# Editing a nanobody against the endoribonuclease YbeY

The target is the endoribonuclease YbeY from Gemmatimonadota, possibly just one domain of it: MLMGVARRVLAWERAPAGSRVEITLLSAAAMRRLNRRATGRRGLTDVIAYALPQPDGRLVGDVYICPAAAARVARNGVGMNEELMRLAVHGTLHVLGYDHPESARRTRSAMWRLQERYVQRLVRSRR

The starting nanobody, numbered sequentially like the target: QVQLQESGGGLVQAGGSLRLSCAASGRTASLFLMGWYRQAPGKERELVATIFNFGYTYYADSVRGRFTIARDNAKNTVYLQMNSLNPEDTAVYYCNALSIDFLRRSLTEYWGQGTQVTVSS

Co-folded model of the target and the binder:
């Protein structure tokens, strides 16, 4: 499911052929450890994304997602699958070079609006 | 079952350079993150630098710009080039490696025995 989400976003964004995003799911404990070692920050985060642009122009990246963190959001009725899709979209947009403020203004960013449009397209396309 | 063997520690004058190596053996195919920690006397072990199998790196602020981590995946070896050393870099340096257990969505951690780096003024 989530690899397919990443491929759809790459296609919608017209990423060069051969561009790809790998998605790895981690427990809360593993994600805390990774966050500390990758960013120096303590605590749990729901997604970490690494953009690895290639010399030939392909866009490659690795996205790590914590389902336990997604579960906290999912209890508001949106469902676990939708929140996981949102995190996969979010991570893929970062691999593509999009960014946002880290403050409360995050949800007013262009990246956030694009993210939500893609999430809604994915939700509608699932049967 | 992974073993980590450090080498390259020693005594060096302030301003000098030193290169540490850490060779991994055993079931190394799943090692995705390797790095270096250090522990000075009376202090907590602290992260120095890490490198993913795909090449992304992280450095602690205290070493950024002076230390470079590199990885040879074919040899399962990670290197730490330490330049512009100062006495505050004196510590035992430990190699660390993480593997992913995809079924449990967890990380397995491996440590080396450590190598002493001493920077004299």

All structures and outcomes here come from computer prediction, and none has been tested in the lab.

## Against the target's helix

The first variant changes the binder's Tyr58 to Asp and Leu107 to Tyr. Tyr58, in CDR2, lies against the target's Ala38, Thr39 and Gly40. Leu107, in CDR3, contacts the target's Ala30 and Arg33, and its backbone hydrogen-bonds to the latter. The variant is predicted to bind far worse. Its position on the target is uncertain, and either edit could be responsible.

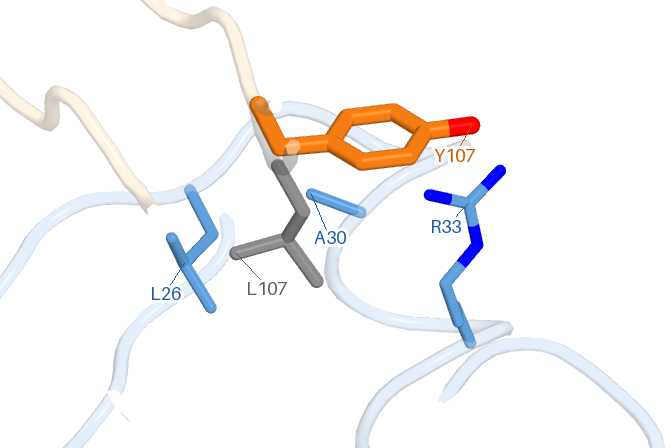
Leu107 to Tyr, overlaid on the earlier pose, with the old side chain gray, the new one orange and the target's Leu26, Ala30 and Arg33 blue. Each close-up shows one of several predicted models, with close polar atoms joined by dashes; the text counts only contacts that most of the models share.

Next comes Leu107 to Glu alone, at the same spot beside Ala30 and Arg33. It comes out far behind in the prediction, with no reliable placement. Glutamate could in principle pair with the arginine, but nonpolar contact seems to matter more here.

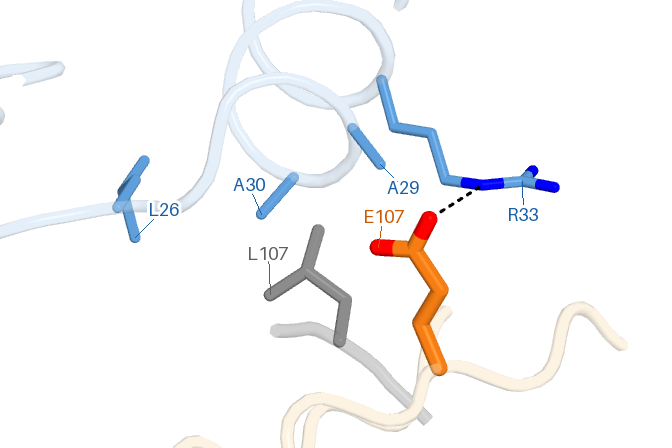
Leu107 to Glu, near the target's Leu26, Ala30 and Arg33.

## Across the target's strands

Phe54 to Ser in CDR2 is paired with Ile100 to Ala in CDR3. Phe54 covers the target's Tyr50, Leu52 and Asp62, while Ile100 only grazes its Thr24. Predicted binding is worse, and the pose is unsettled. Both edits remove nonpolar surface, and their effects cannot be separated.

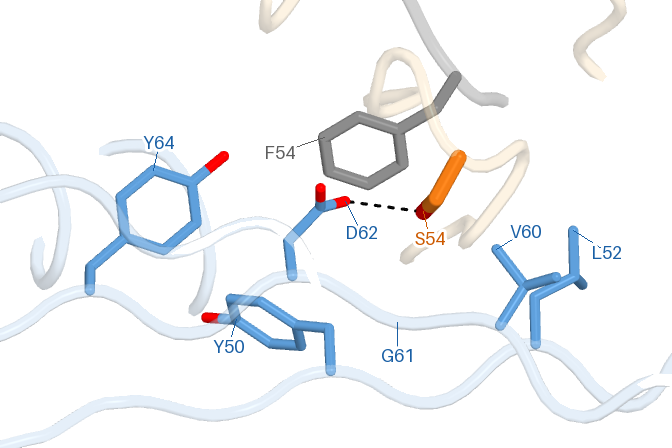
Phe54 to Ser, facing the target's Tyr50, Leu52 and Asp62.

Another variant takes Phe54 to Asn, along with Phe32 to Leu in CDR1, where the ring meets the target's Leu34 and Tyr64. It falls behind the running best in the prediction. With no trustworthy pose, the loss cannot be traced to either ring.

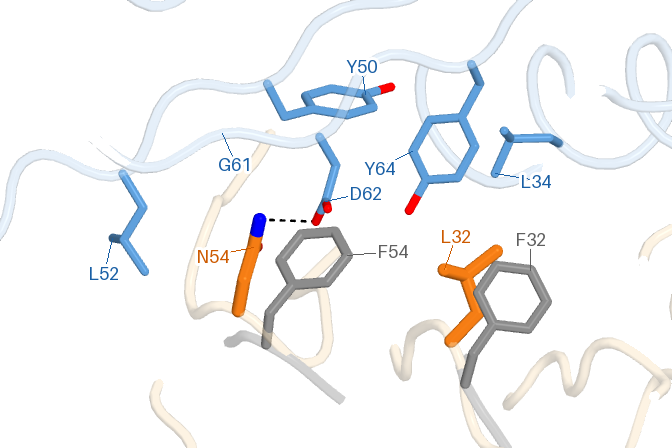
Phe54 to Asn and Phe32 to Leu, with the target's Leu34, Tyr50, Leu52 and Tyr64.

Phe54 to Ser returns, now with Arg105 to Gly. This CDR3 arginine rests on the target's Leu25 and Leu26 and hydrogen-bonds to Ser27 through its backbone. The pair is predicted to bind worse, and its placement is doubtful. Glycine can still make backbone bonds, but its flexibility may loosen the loop, adding to any cost at position 54.

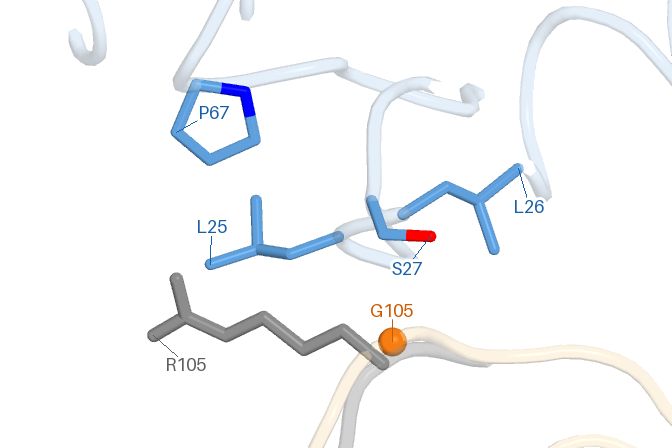
Arg105 to Gly, beside the target's Leu25, Leu26 and Ser27.

Phe102 to Tyr adds a hydroxyl to a CDR3 ring that leans on the target's Thr24. This variant is predicted to bind far better and becomes the running best. Tyr102 touches the same threonine, so its contacts do not explain the gain. A ring with a polar tip may suit a partly exposed site.

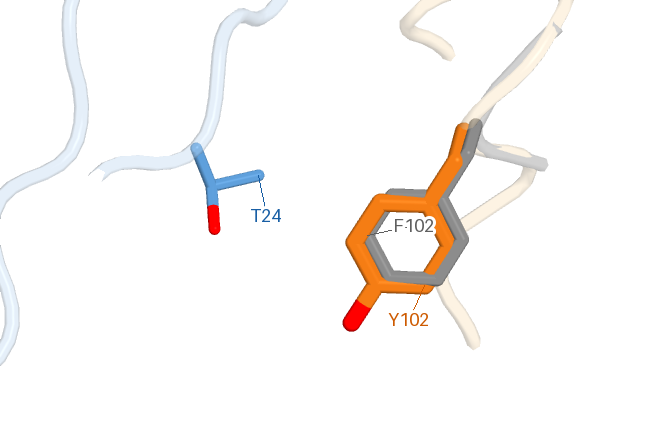
Phe102 to Tyr, next to the target's Thr24.

With Tyr102 carried forward, the next edit is Tyr56 to Met, at a CDR2 position touching the target's Tyr50 and Leu52. The variant comes out behind in the prediction. Methionine keeps the Tyr50 contact but loses Leu52, suggesting that the flexible chain covers this patch less well than tyrosine does.

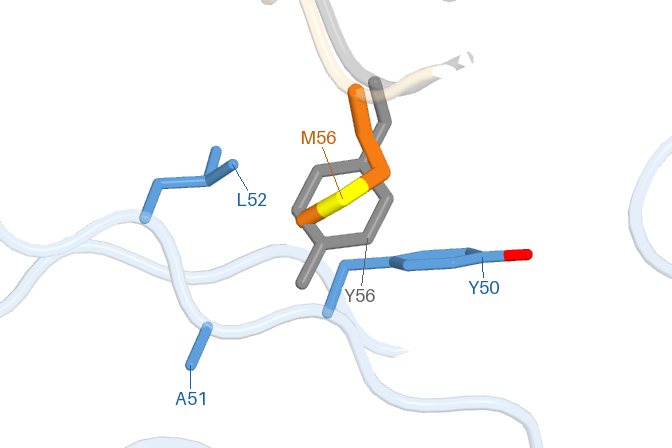
Tyr56 to Met, by the target's Tyr50 and Leu52.

Phe54 to Ser is now combined with Ile100 to Val. In the running best, Phe54 still spans the target's Tyr50, Leu52 and Asp62, and Ile100 sits against its Thr24. The prediction puts this variant far behind, without a dependable pose. Both side chains shrink, so either could be the cause.

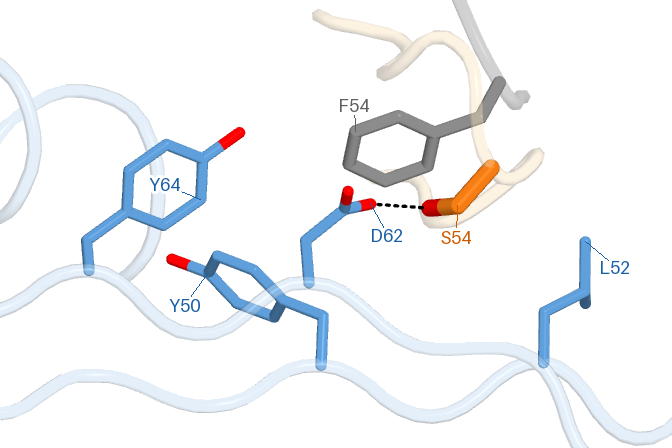
Phe54 to Ser, opposite the target's Tyr50, Leu52, Asp62 and Tyr64.

## The target's arginines and the surface around them

Tyr58 to Arg replaces the ring over the target's Ala38, Thr39 and Gly40, and Glu109 to Asp shortens the CDR3 side chain that forms salt bridges with its Arg33 and Arg37. Together they are predicted to bind far worse, with no clear placement. Aspartate keeps the charge but may lack the reach, though this pairing cannot establish that.

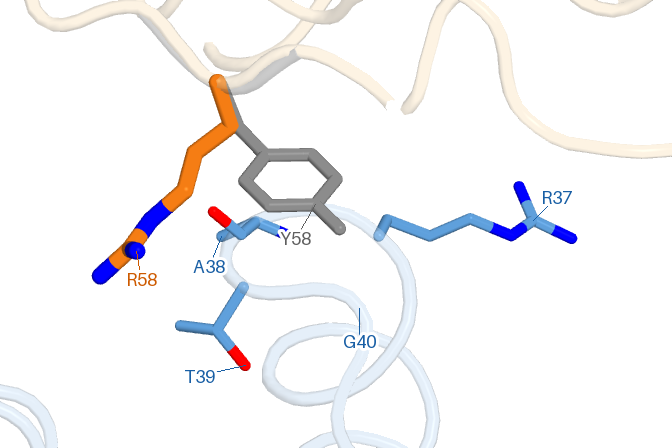
Tyr58 to Arg, overlaid on the earlier pose, with the target's Arg37, Ala38, Thr39 and Gly40.

The following variant makes Phe54 to Tyr, over the target's Tyr50, Leu52 and Asp62, and Ser106 to Asn, at a CDR3 position that lightly brushes its Ser27 and Ala30. Modest as the edits look, predicted binding is far worse and the pose is uncertain. Either the added hydroxyl or the bulkier amide may fit poorly.

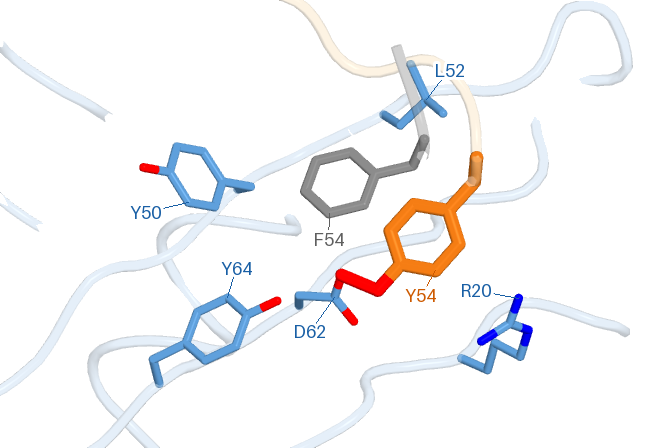
Phe54 to Tyr, near the target's Tyr50, Leu52 and Asp62.

Phe52 to Arg comes with Glu109 to Asn. Phe52, in CDR2, nestles among the target's Leu34, Ala38 and Tyr50, while Glu109 pairs with Arg33 and Arg37. The variant lands far behind in the prediction and cannot be placed reliably. Putting a charge into a nonpolar patch and giving up salt bridges are both plausible costs.

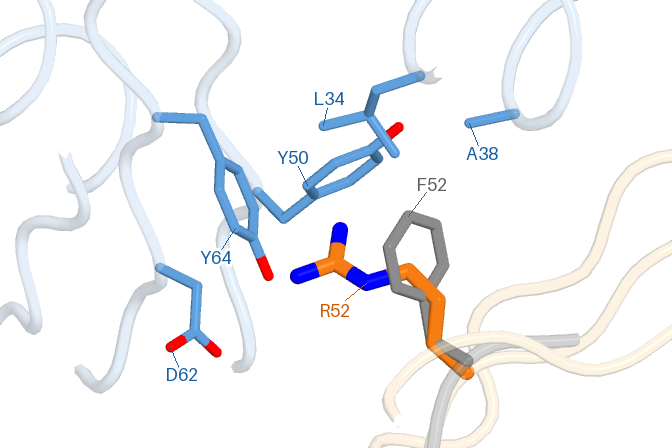
Phe52 to Arg, overlaid on the earlier pose, among the target's Leu34, Ala38 and Tyr50.

Tyr56 to Trp enlarges the ring on the target's Tyr50 and Leu52, while Arg105 to Asp reverses the charge beside its Leu25, Leu26 and Ser27. This combination is predicted to bind far worse, again without a settled pose. Tryptophan may be too bulky, or aspartate too short and polar to lie along the leucines.

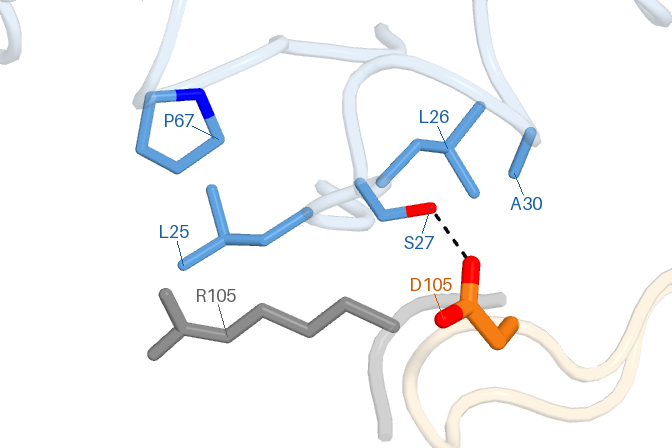
Arg105 to Asp, alongside the target's Leu25, Leu26 and Ser27.

## CDR3 and its neighbors, from strand to helix

Ile100 to Val, tried alone, trims a methyl group from the side chain touching the target's Thr24. It comes out far behind in the prediction, with an unreliable pose. That one contact hardly explains such a drop, but it shows that Ser54 was not needed for the earlier loss with Val100.

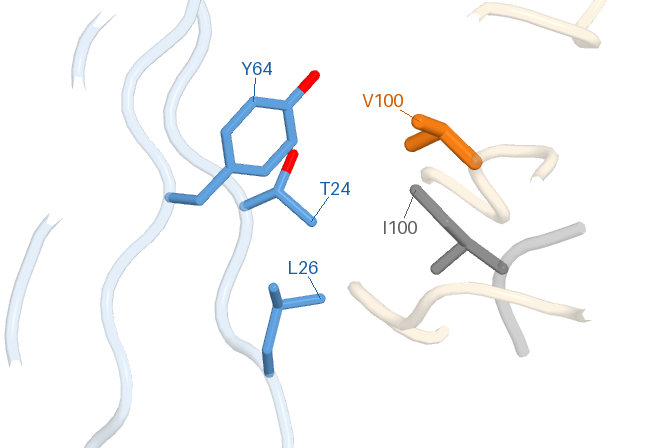
Ile100 to Val, with the target's Thr24, Leu26 and Tyr64.

Next are Thr50 to Ala and Glu109 to Phe. The binder's Thr50, in CDR2, hydrogen-bonds to the backbone of the target's Arg37, and Glu109 pairs with that arginine and Arg33. Binding is predicted to be far worse, and the placement is unclear. Neither new side chain can make those polar bonds, so both may contribute.

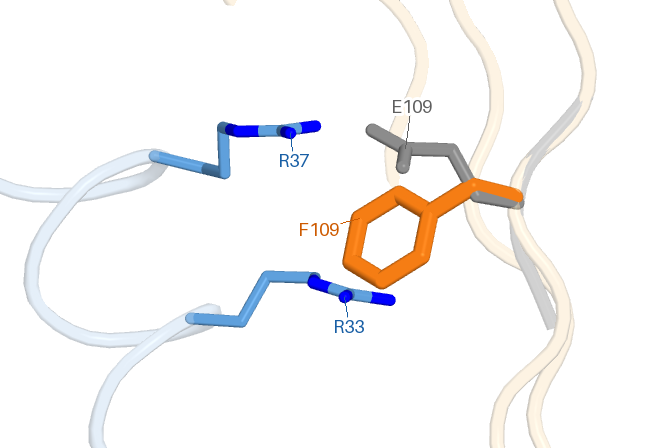
Glu109 to Phe, overlaid on the earlier pose, by the target's Arg33 and Arg37.

Tyr58 to Arg is then made by itself, removing the ring from the target's Ala38, Thr39 and Gly40. The prediction leaves it far behind, with no firm pose. These small residues probably favor a flat, neutral cover over a charged chain. Since this edit is enough for a large loss, its earlier pairing says little about Asp109.

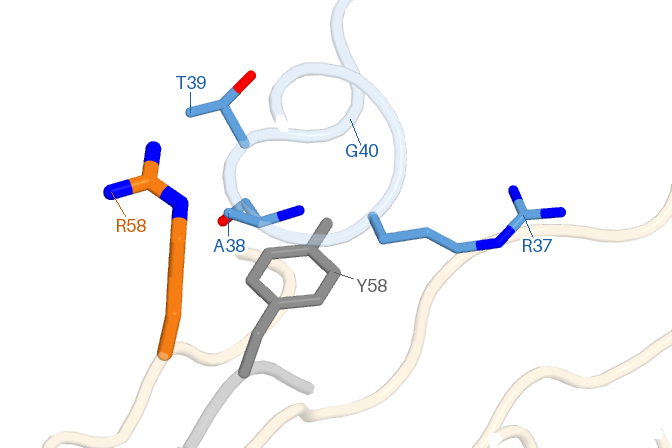
Tyr58 to Arg, near the target's Ala38, Thr39 and Gly40.

Leu107 to Ser puts a small polar group where leucine meets the target's Ala30 and Arg33. It is predicted to bind far worse, and its pose is in doubt. Taken with the glutamate and tyrosine variants, this suggests a preference for a medium-sized aliphatic side chain.

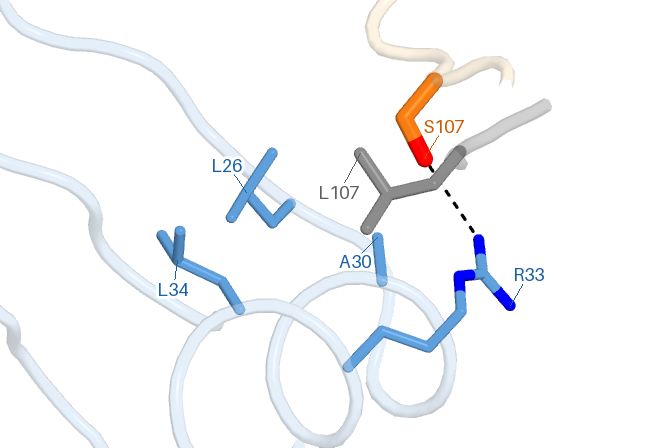
Leu107 to Ser, facing the target's Leu26, Ala30, Arg33 and Leu34.

Tyr102 to Phe restores the original ring on the target's Thr24, and Glu109 to Arg flips the charge facing its Arg33 and Arg37. The variant comes out far behind in the prediction, with no convincing placement. Undoing the earlier gain could account for this, and repulsion between arginines may add to it.

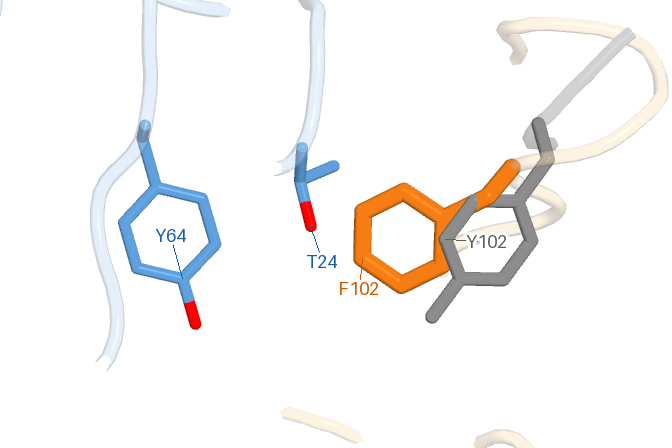
Tyr102 to Phe, overlaid on the earlier pose, with the target's Thr24 and Tyr64.

Phe32 to Val joins Ile100 to Val, shrinking the side chain on the target's Leu34 and Tyr64 and the one on its Thr24. This variant is predicted to bind better and becomes the running best. Val32 only skims the target's Tyr64, Val100 lightly touches its Thr24 and Leu26, and the binder's Phe54 now reaches the target's Gly61.

Val100 alone was a large predicted loss, so Val32 makes the difference in that background, although it is never tested by itself. Removing the bulky ring may let the loops settle differently against the target.

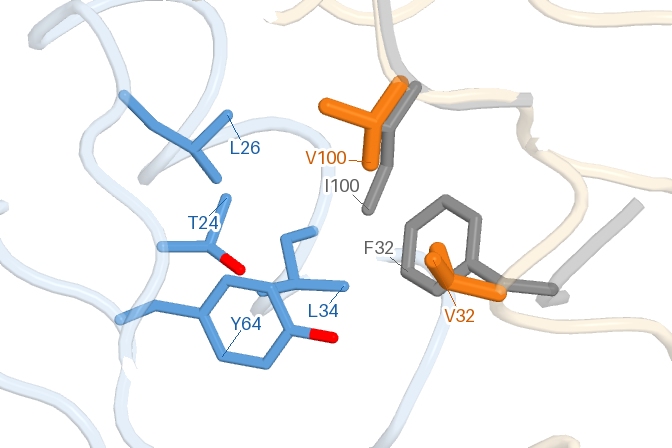
Ile100 to Val and Phe32 to Val, with the target's Thr24, Leu26, Leu34 and Tyr64.

## What YbeY wants from a binder

The best design overall carries Phe102 to Tyr, Phe32 to Val and Ile100 to Val. It is predicted to bind far better than the start, though its modelled interface is only moderately certain.

Its sequence: QVQLQESGGGLVQAGGSLRLSCAASGRTASLVLMGWYRQAPGKERELVATIFNFGYTYYADSVRGRFTIARDNAKNTVYLQMNSLNPEDTAVYYCNALSVDYLRRSLTEYWGQGTQVTVSS

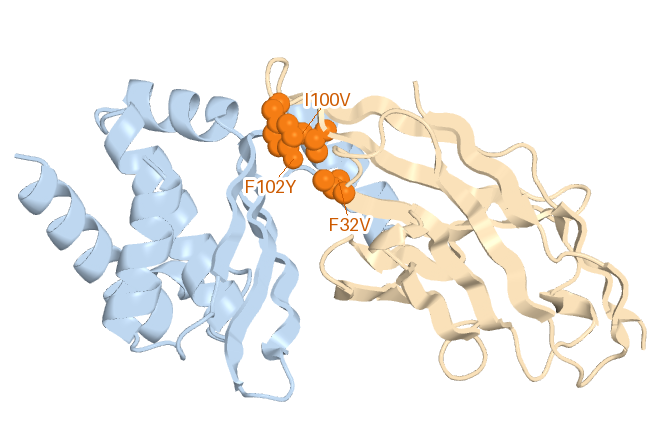
The final complex, with the target pale blue, the binder pale orange and the side chains that differ from the start as orange spheres.

The predictions favor an aromatic CDR2. The binder's Phe52, Phe54 and Tyr56 gather around the target's Tyr50, while Tyr58 covers its Ala38 and Thr39. Single edits support tyrosine at 56 and 58; the two phenylalanines were only changed alongside other residues.

In CDR3, they favor Tyr102 at the target's Thr24 and a nonpolar Leu107 among its Leu26, Ala30, Arg33 and Leu34. The binder's Arg105 holds the target's Ser27 through backbone hydrogen bonds, and Glu109 supplies a negative charge for its Arg33 and Arg37. Every variant replacing either came out behind in the prediction, though always with a second edit. The binder's Leu33, Tyr37, Leu98 and Trp111 also surround the target's Arg37 but were never varied.

The predictions argue against a charge at binder position 58, a polar or charged residue at 107, and methionine at 56. They also favor treating 32 and 100 together: valine at 100 comes out ahead only with valine at 32.